# Nanobody variants against a glutaredoxin-like protein

The starting design was a 124-residue nanobody (VHH) that sat against its target, a glutaredoxin-like protein from leotiomyceta, mainly through its CDR2 and CDR3 loops. Nothing here was measured: all structures and effects were computed predictions.

Target sequence: MFRATSRLLKCRITLFTRENCSLCDTAKSVVATVGKTTPFKYQEVNVMEPGQEKWRAVYEFDTPVIHVEKASSGETTSSARKLMHRFKEEEVSRLIEEVERS

Starting design: QVQLVESGGGLVQAGGSLRLSCAASGRTSNIKAMGWFRRAPGKEREFVATILYFTGFEFYTDSVKGRFTISRDHAKNTVSLQMNSLRPEDTAVYYCAAERDLRGSDPPEDYDYWGQGTRVTVSA

Residues are numbered sequentially along each chain, not by an antibody scheme. In the binder's CDR2, Phe54 lay against target Lys28, Val31 and Ala32 on a helix, and against Phe40 and Tyr42 nearby. Binder Thr55 hydrogen-bonded to the backbone of target Gly35, Phe57 covered target Lys36, Thr37 and Pro39, and Phe59 spanned target Leu8, Leu9 and Pro39. Framework Phe47 and CDR2 Leu52 met target Leu8 and Leu9, respectively. In CDR3, Leu102 touched target Leu9 and Lys41, while Asp106 and Pro107 reached target Ser6 and Thr5. This design was the first reference, the best so far against which each variant was compared.

1. The CDR3 substitution p.Gly104Glu was predicted to be very harmful. Gly104 had only grazed target Arg7 and Leu9, and with glutamate there the binder could not be placed reliably. Such slight contacts did not explain so large a loss.

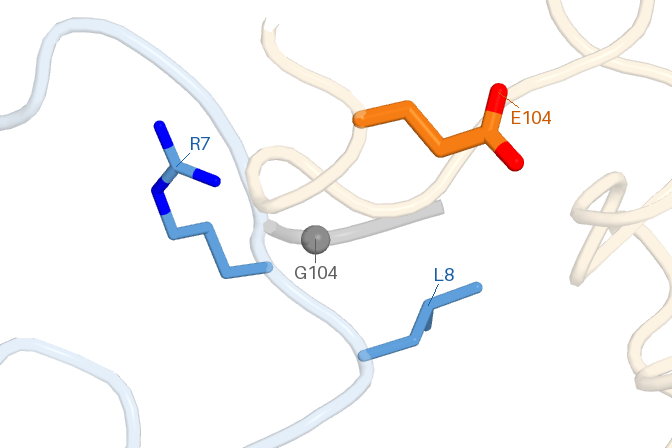
The p.Gly104Glu substitution is overlaid on the reference pose, with the old residue gray, the new one orange and target Arg7 and Leu8 blue. Only one of the repeated predictions is pictured each time, with dashes for its possible hydrogen bonds; the text follows the consensus of the predictions, so the two can differ.

2. For p.Arg103Asp, also in CDR3, the predicted effect was strongly negative. The arginine had made marginal contact with target Lys41. An acid might seem a better neighbor for lysine, yet this charge reversal alone left no dependable model of the complex.

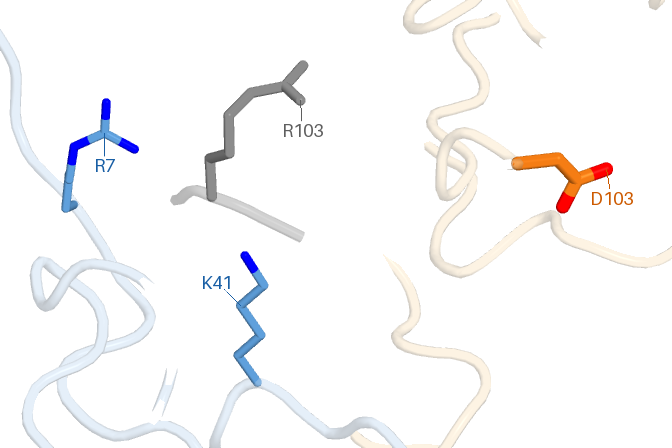
An overlay on the reference pose shows p.Arg103Asp with target Arg7 and Lys41.

3. In CDR2, p.Phe57Asp had a large negative predicted effect. The ring had rested on target Lys36, Thr37 and Pro39, and without it the binder's position became uncertain. A small charged side chain was probably a poor cover for proline and the hydrocarbon stem of lysine.

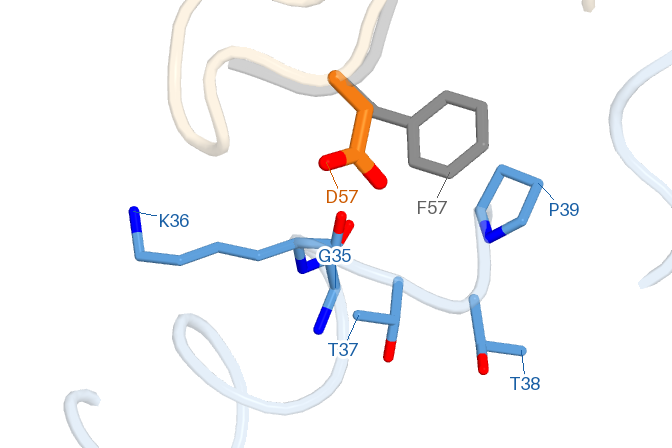
Target Gly35 through Pro39 accompany p.Phe57Asp, overlaid on the reference pose.

4. The CDR3 variant p.Asp110Trp was predicted to be severely harmful. Asp110 had no lasting contact with the target, and the variant gave no trustworthy pose. The contacts offered no explanation, though a bulky ring might have disturbed the loop's shape.

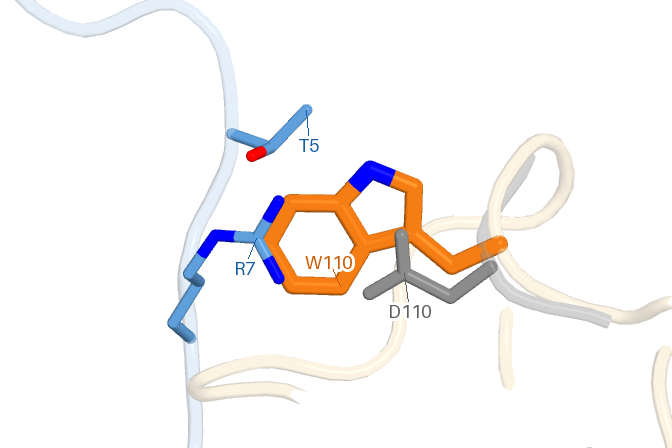
The p.Asp110Trp substitution is overlaid on the reference pose with target Thr5 and Arg7.

5. With p.Asp106Ser in CDR3, the predicted effect was sharply negative. Asp106 had leaned on target Ser6, whereas the serine variant found no convincing placement. That modest contact left the size of the loss unexplained.

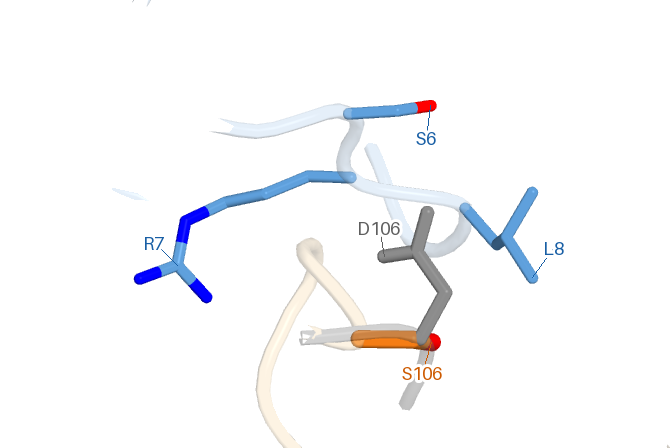
Target Ser6, Arg7 and Leu8 appear with p.Asp106Ser, overlaid on the reference pose.

6. Together, p.Phe54Leu and p.Phe57Lys in CDR2 and p.Arg103Ser in CDR3 were predicted to be highly harmful. Both rings along the target's helix and following loop were gone, as was the arginine near target Lys41, and no reliable complex emerged. Lost aromatic packing was a plausible cause, but the substitutions were not separated.

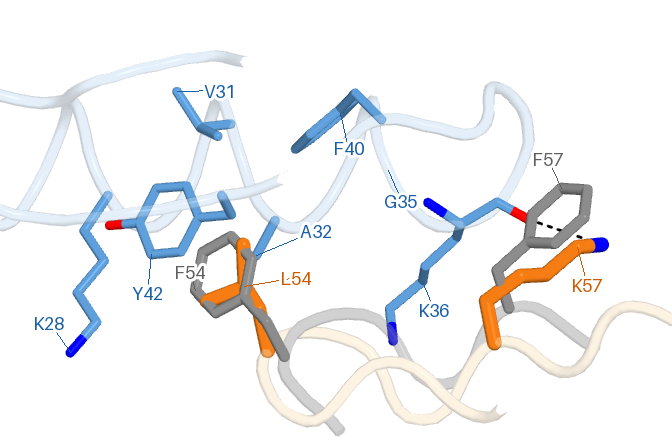
The p.Phe54Leu and p.Phe57Lys substitutions appear with target Lys28, Val31, Ala32, Lys36, Phe40 and Tyr42.

7. Combining p.Phe57Lys with p.Gly104Ala and p.Ser105Gly gave a strongly negative predicted effect. The binder's placement was again unresolved. Of the replaced residues, only Phe57 had made substantial contact, but moving a glycine within CDR3 could also have altered that loop's preferred shape.

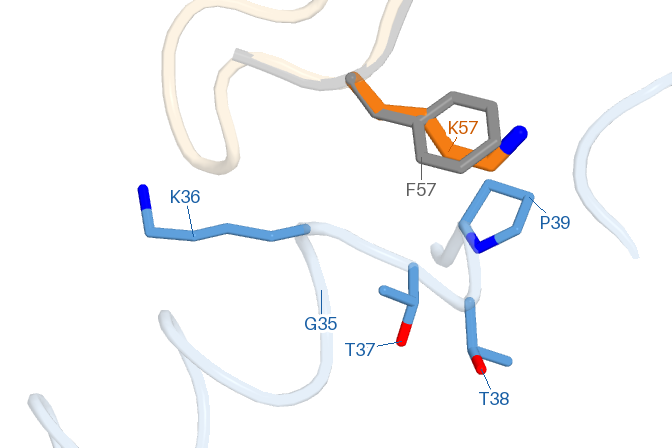
An overlay on the reference pose shows p.Phe57Lys with target Gly35 through Pro39.

8. Together, p.Glu99Thr, p.Arg103Asp and p.Ser105Val in CDR3 were predicted to be helpful, and this variant became the reference. The pose shifted. Where arginine had only brushed target Lys41, Asp103 formed a salt bridge with it and a backbone-to-backbone hydrogen bond with target Leu9. Position 105, previously unengaged, now lay against target Arg7 and paired with its backbone; position 99 still made no steady contact. Binder Asp101 also gained a salt bridge to target Lys41, and Lys32 bonded to the backbone of target Tyr42, while some packing on target Thr5, Leu8 and Lys41 was lost. Charge matching and backbone pairing probably contributed, but since p.Arg103Asp alone had been harmful, the credit belonged to the combination.

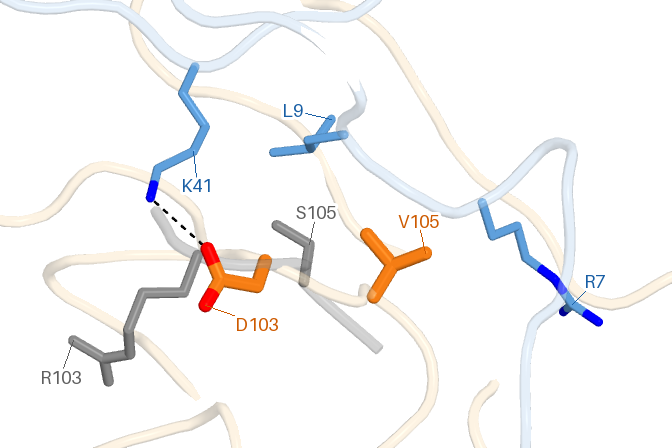
The p.Arg103Asp and p.Ser105Val substitutions appear with target Arg7, Leu9 and Lys41.

9. The predicted effect of p.Leu52Val and p.Phe57Trp in CDR2 with p.Leu102Tyr in CDR3 was heavily negative. Leu52 had skimmed the surface, Phe57 had covered target Lys36 through Pro39, and Leu102 had met target Leu9. The variant had no credible pose, perhaps because the larger rings did not fit.

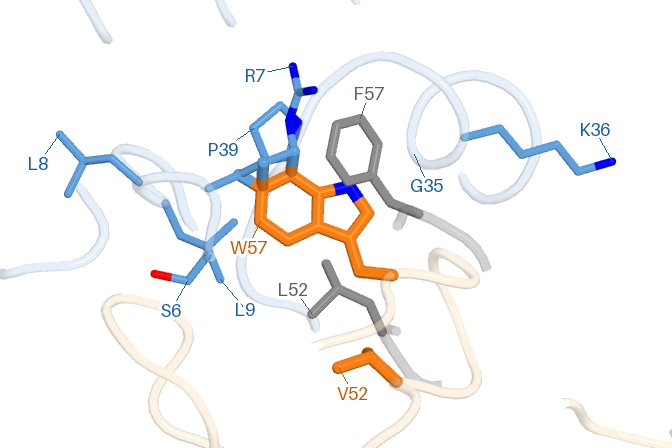
Target Ser6 through Leu9, Gly35, Lys36 and Pro39 accompany p.Phe57Trp and p.Leu52Val.

10. A variant carrying p.Lys32Asp in CDR1 with p.Phe57Gly and p.Phe59Leu in CDR2 was predicted to be very harmful. Asp32 lost the hydrogen bond to target Tyr42, and Gly57 scarcely reached target Gly35 and Lys36. Leu59 kept target Pro39 but gave up Arg7 and Leu9. New packing by binder Leu52 and Thr55 apparently could not compensate.

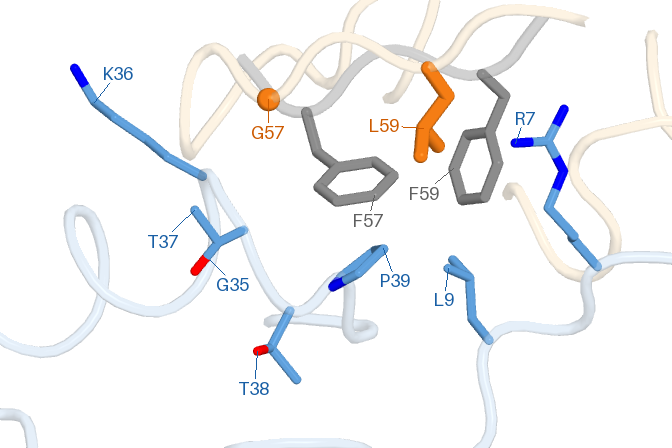
The p.Phe57Gly and p.Phe59Leu substitutions appear with target Arg7, Leu9 and Gly35 through Pro39.

11. In CDR3, p.Asp106Gln was predicted to be harmless but no improvement, so the reference stood. Asp106 had formed a salt bridge with target Arg7; the neutral glutamine lay against target Leu8 instead. Binder Asp103 picked up a salt bridge to that arginine, which may have offset both this loss and the lost backbone pairing at binder positions 103 and 105.

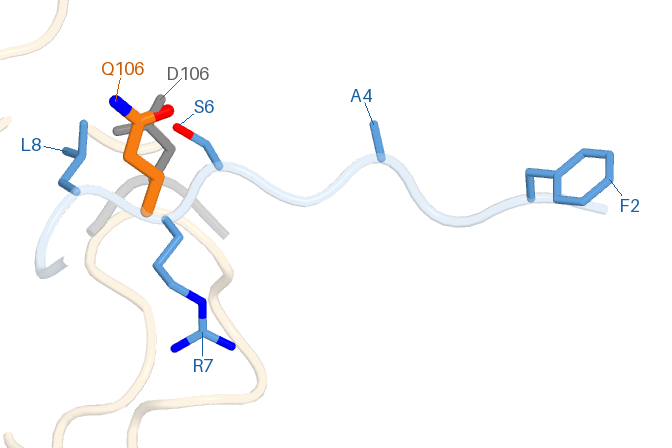
Target Phe2, Ala4 and Ser6 through Leu8 are drawn with p.Asp106Gln.

12. For p.Lys32Arg in CDR1 with p.Leu102Gln and p.Gly104Glu in CDR3, the predicted effect was neutral, and none was kept. The hydrogen bond from position 32 to target Tyr42 and the packing of position 102 on target Leu9 both faded to light touches, and binder Phe54 lost target Phe40. Glu104, however, settled against target Leu8. Gains and losses may have cancelled.

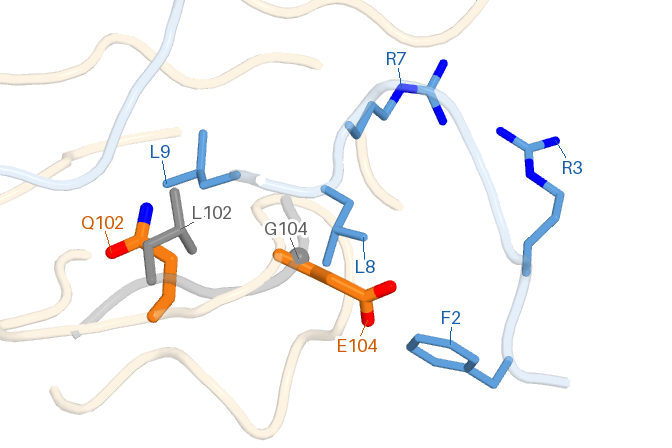
The p.Gly104Glu and p.Leu102Gln substitutions appear with target Phe2, Arg3 and Arg7 through Leu9.

13. On its own, p.Leu102Trp was predicted to be severely harmful. The CDR3 leucine had made a nonpolar contact with target Leu9, and the tryptophan variant could not be positioned with confidence. Since glutamine had been tolerated in variant 12, excess bulk seemed a likelier cause than the loss of leucine.

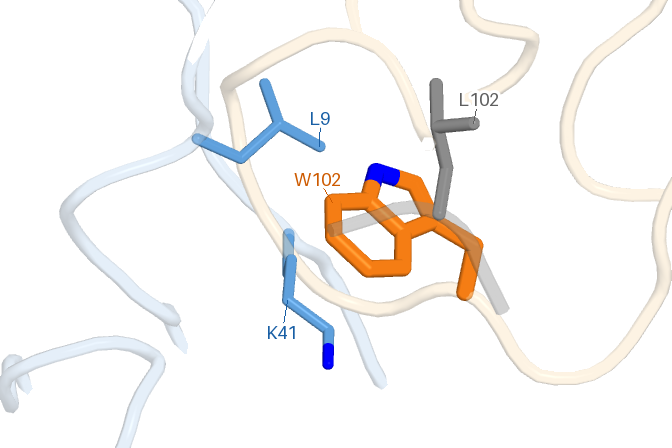
An overlay on the reference pose shows p.Leu102Trp with target Leu9 and Lys41.

14. The CDR2 substitution p.Phe59Asn was predicted to be harmless, without displacing the reference. The ring had spanned target Arg7, Leu9 and Pro39, whereas asparagine met target Leu8 in a shifted pose. Binder Phe57 and Asp106 also gained contacts with that leucine, and Leu102 regained target Lys41, while contacts with target Lys36, Phe40 and Tyr42 were lost. The rearrangement seemed to make up for the missing ring.

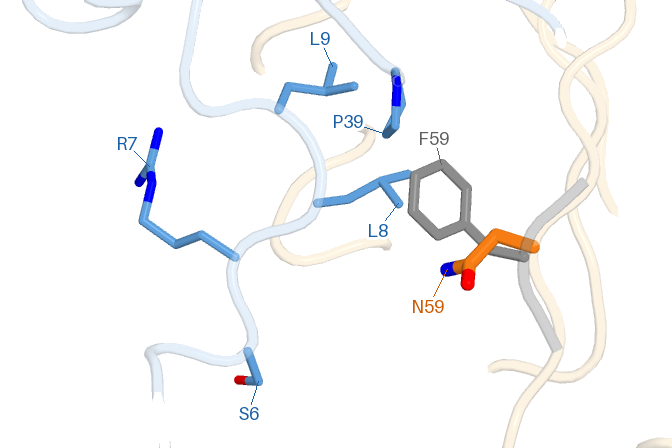
Target Ser6 through Leu9 and Pro39 are drawn with p.Phe59Asn.

15. Made alone on the current reference, p.Gly104Glu had a positive predicted effect and was carried forward. Glycine had hardly touched target Arg7 and Leu8; glutamate rested against Leu8, and binder Leu52 closed onto target Leu9. The same substitution had been very harmful in variant 1, suggesting that the CDR3 changes of variant 8 had created a place for this side chain.

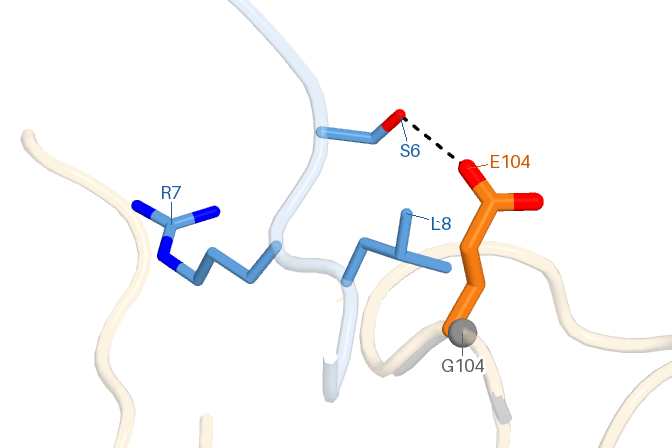
The p.Gly104Glu substitution appears with target Ser6, Arg7 and Leu8.

16. Further along CDR3, p.Pro107Glu was predicted to be helpful and joined the reference. Neither residue held a steady target contact, so the benefit was probably indirect. Binder Glu104 gained a hydrogen bond to the backbone of target Leu9, and Phe59 and Asp106 gained packing on target Leu8. Meanwhile, binder Leu52 let go of target Leu9, and Phe59 and Tyr60 of target Arg7. Removing proline may have freed the loop, or the added acid may have suited the target's basic N-terminal region.

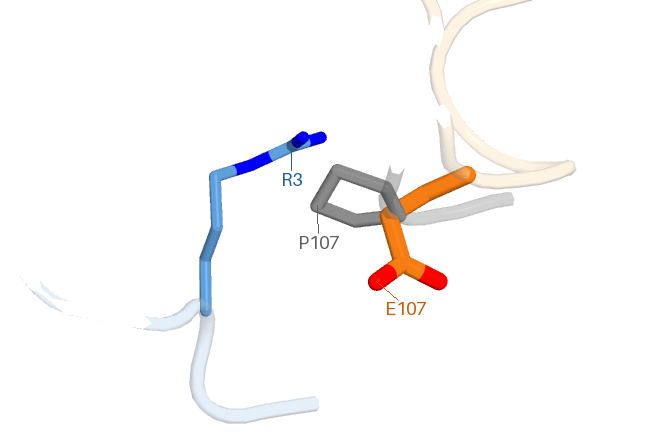
Target Arg3 is drawn with p.Pro107Glu.

17. The set p.Phe57Leu, p.Leu102Gln and p.Glu104Tyr had a large negative predicted effect. Leu57 retained target Lys36 and Pro39 but lost Thr37 and Thr38, while Gln102 still met target Leu9. Tyr104 stayed against target Leu8 but lacked glutamate's salt bridge to target Arg7 and its hydrogen bonds to the Leu8 and Leu9 backbone. The losses at positions 57 and 104 probably outweighed new polar contacts elsewhere, though neither was isolated.

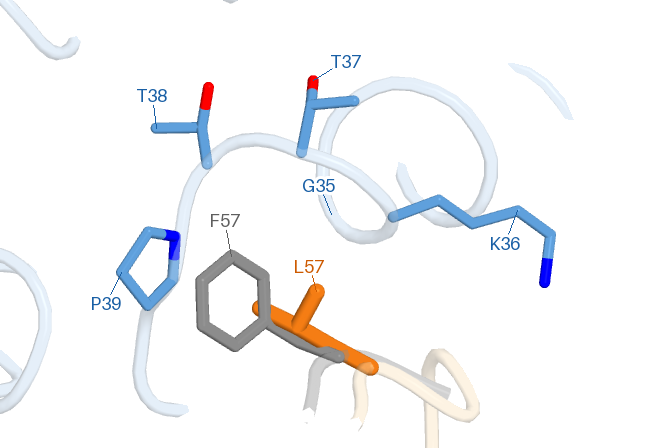
The p.Phe57Leu substitution appears with target Gly35 through Pro39.

18. In combination, p.Gly56Glu and p.Phe57Glu in CDR2 and p.Leu102Phe in CDR3 were predicted to be highly harmful. Gly56 had made no steady contact, but Phe57 had covered target Lys36 through Pro39 and Leu102 had touched target Leu9. No reliable pose remained. The result echoed the acid at 57 in variant 3 and the large ring at 102 in variant 13, without showing which mattered here.

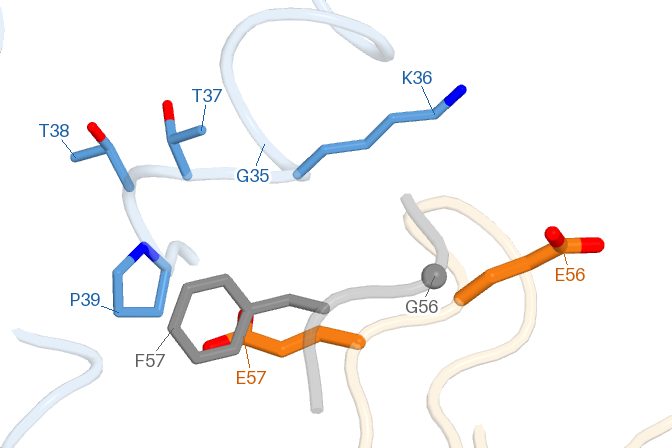
Target Gly35 through Pro39 accompany p.Phe57Glu and p.Gly56Glu.

The best design overall was variant 16, which was predicted to be far better than the start and had a confidently modelled interface. It carried p.Glu99Thr, p.Arg103Asp, p.Gly104Glu, p.Ser105Val and p.Pro107Glu, all in CDR3.

Final design: QVQLVESGGGLVQAGGSLRLSCAASGRTSNIKAMGWFRRAPGKEREFVATILYFTGFEFYTDSVKGRFTISRDHAKNTVSLQMNSLRPEDTAVYYCAATRDLDEVDEPEDYDYWGQGTRVTVSA

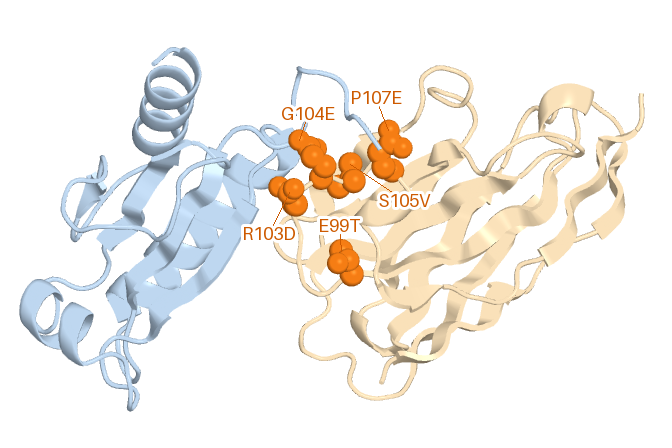
The whole final complex shows the target in pale blue, the binder in pale orange and side chains that differ from the start as orange spheres.

The predictions favored an aromatic CDR2 over the target's helix and following loop: Phe54 among target Lys28, Val31, Ala32, Phe40 and Tyr42, Thr55 bonded to target Gly35, and Phe57 across target Lys36 through Pro39. Every variant that replaced Phe57 fared far worse, although only aspartate was tried alone, and Phe54 was changed only alongside it. Binder positions 59 and 106 were more forgiving, accepting asparagine and glutamine respectively, though serine at 106 was very harmful in the starting design.

In CDR3, the predictions favored a medium-sized side chain at 102 against target Leu9, followed by acids. Asp103 bridged target Arg7 and Lys41, Glu104 engaged target Arg7 and the backbone of Leu8 and Leu9, and Glu107 helped without steady contact. They argued against large rings at 102, tryptophan at 110, and adding the acids at 103 or 104 singly to the starting loop: those appeared in improved designs only alongside Thr99 and Val105.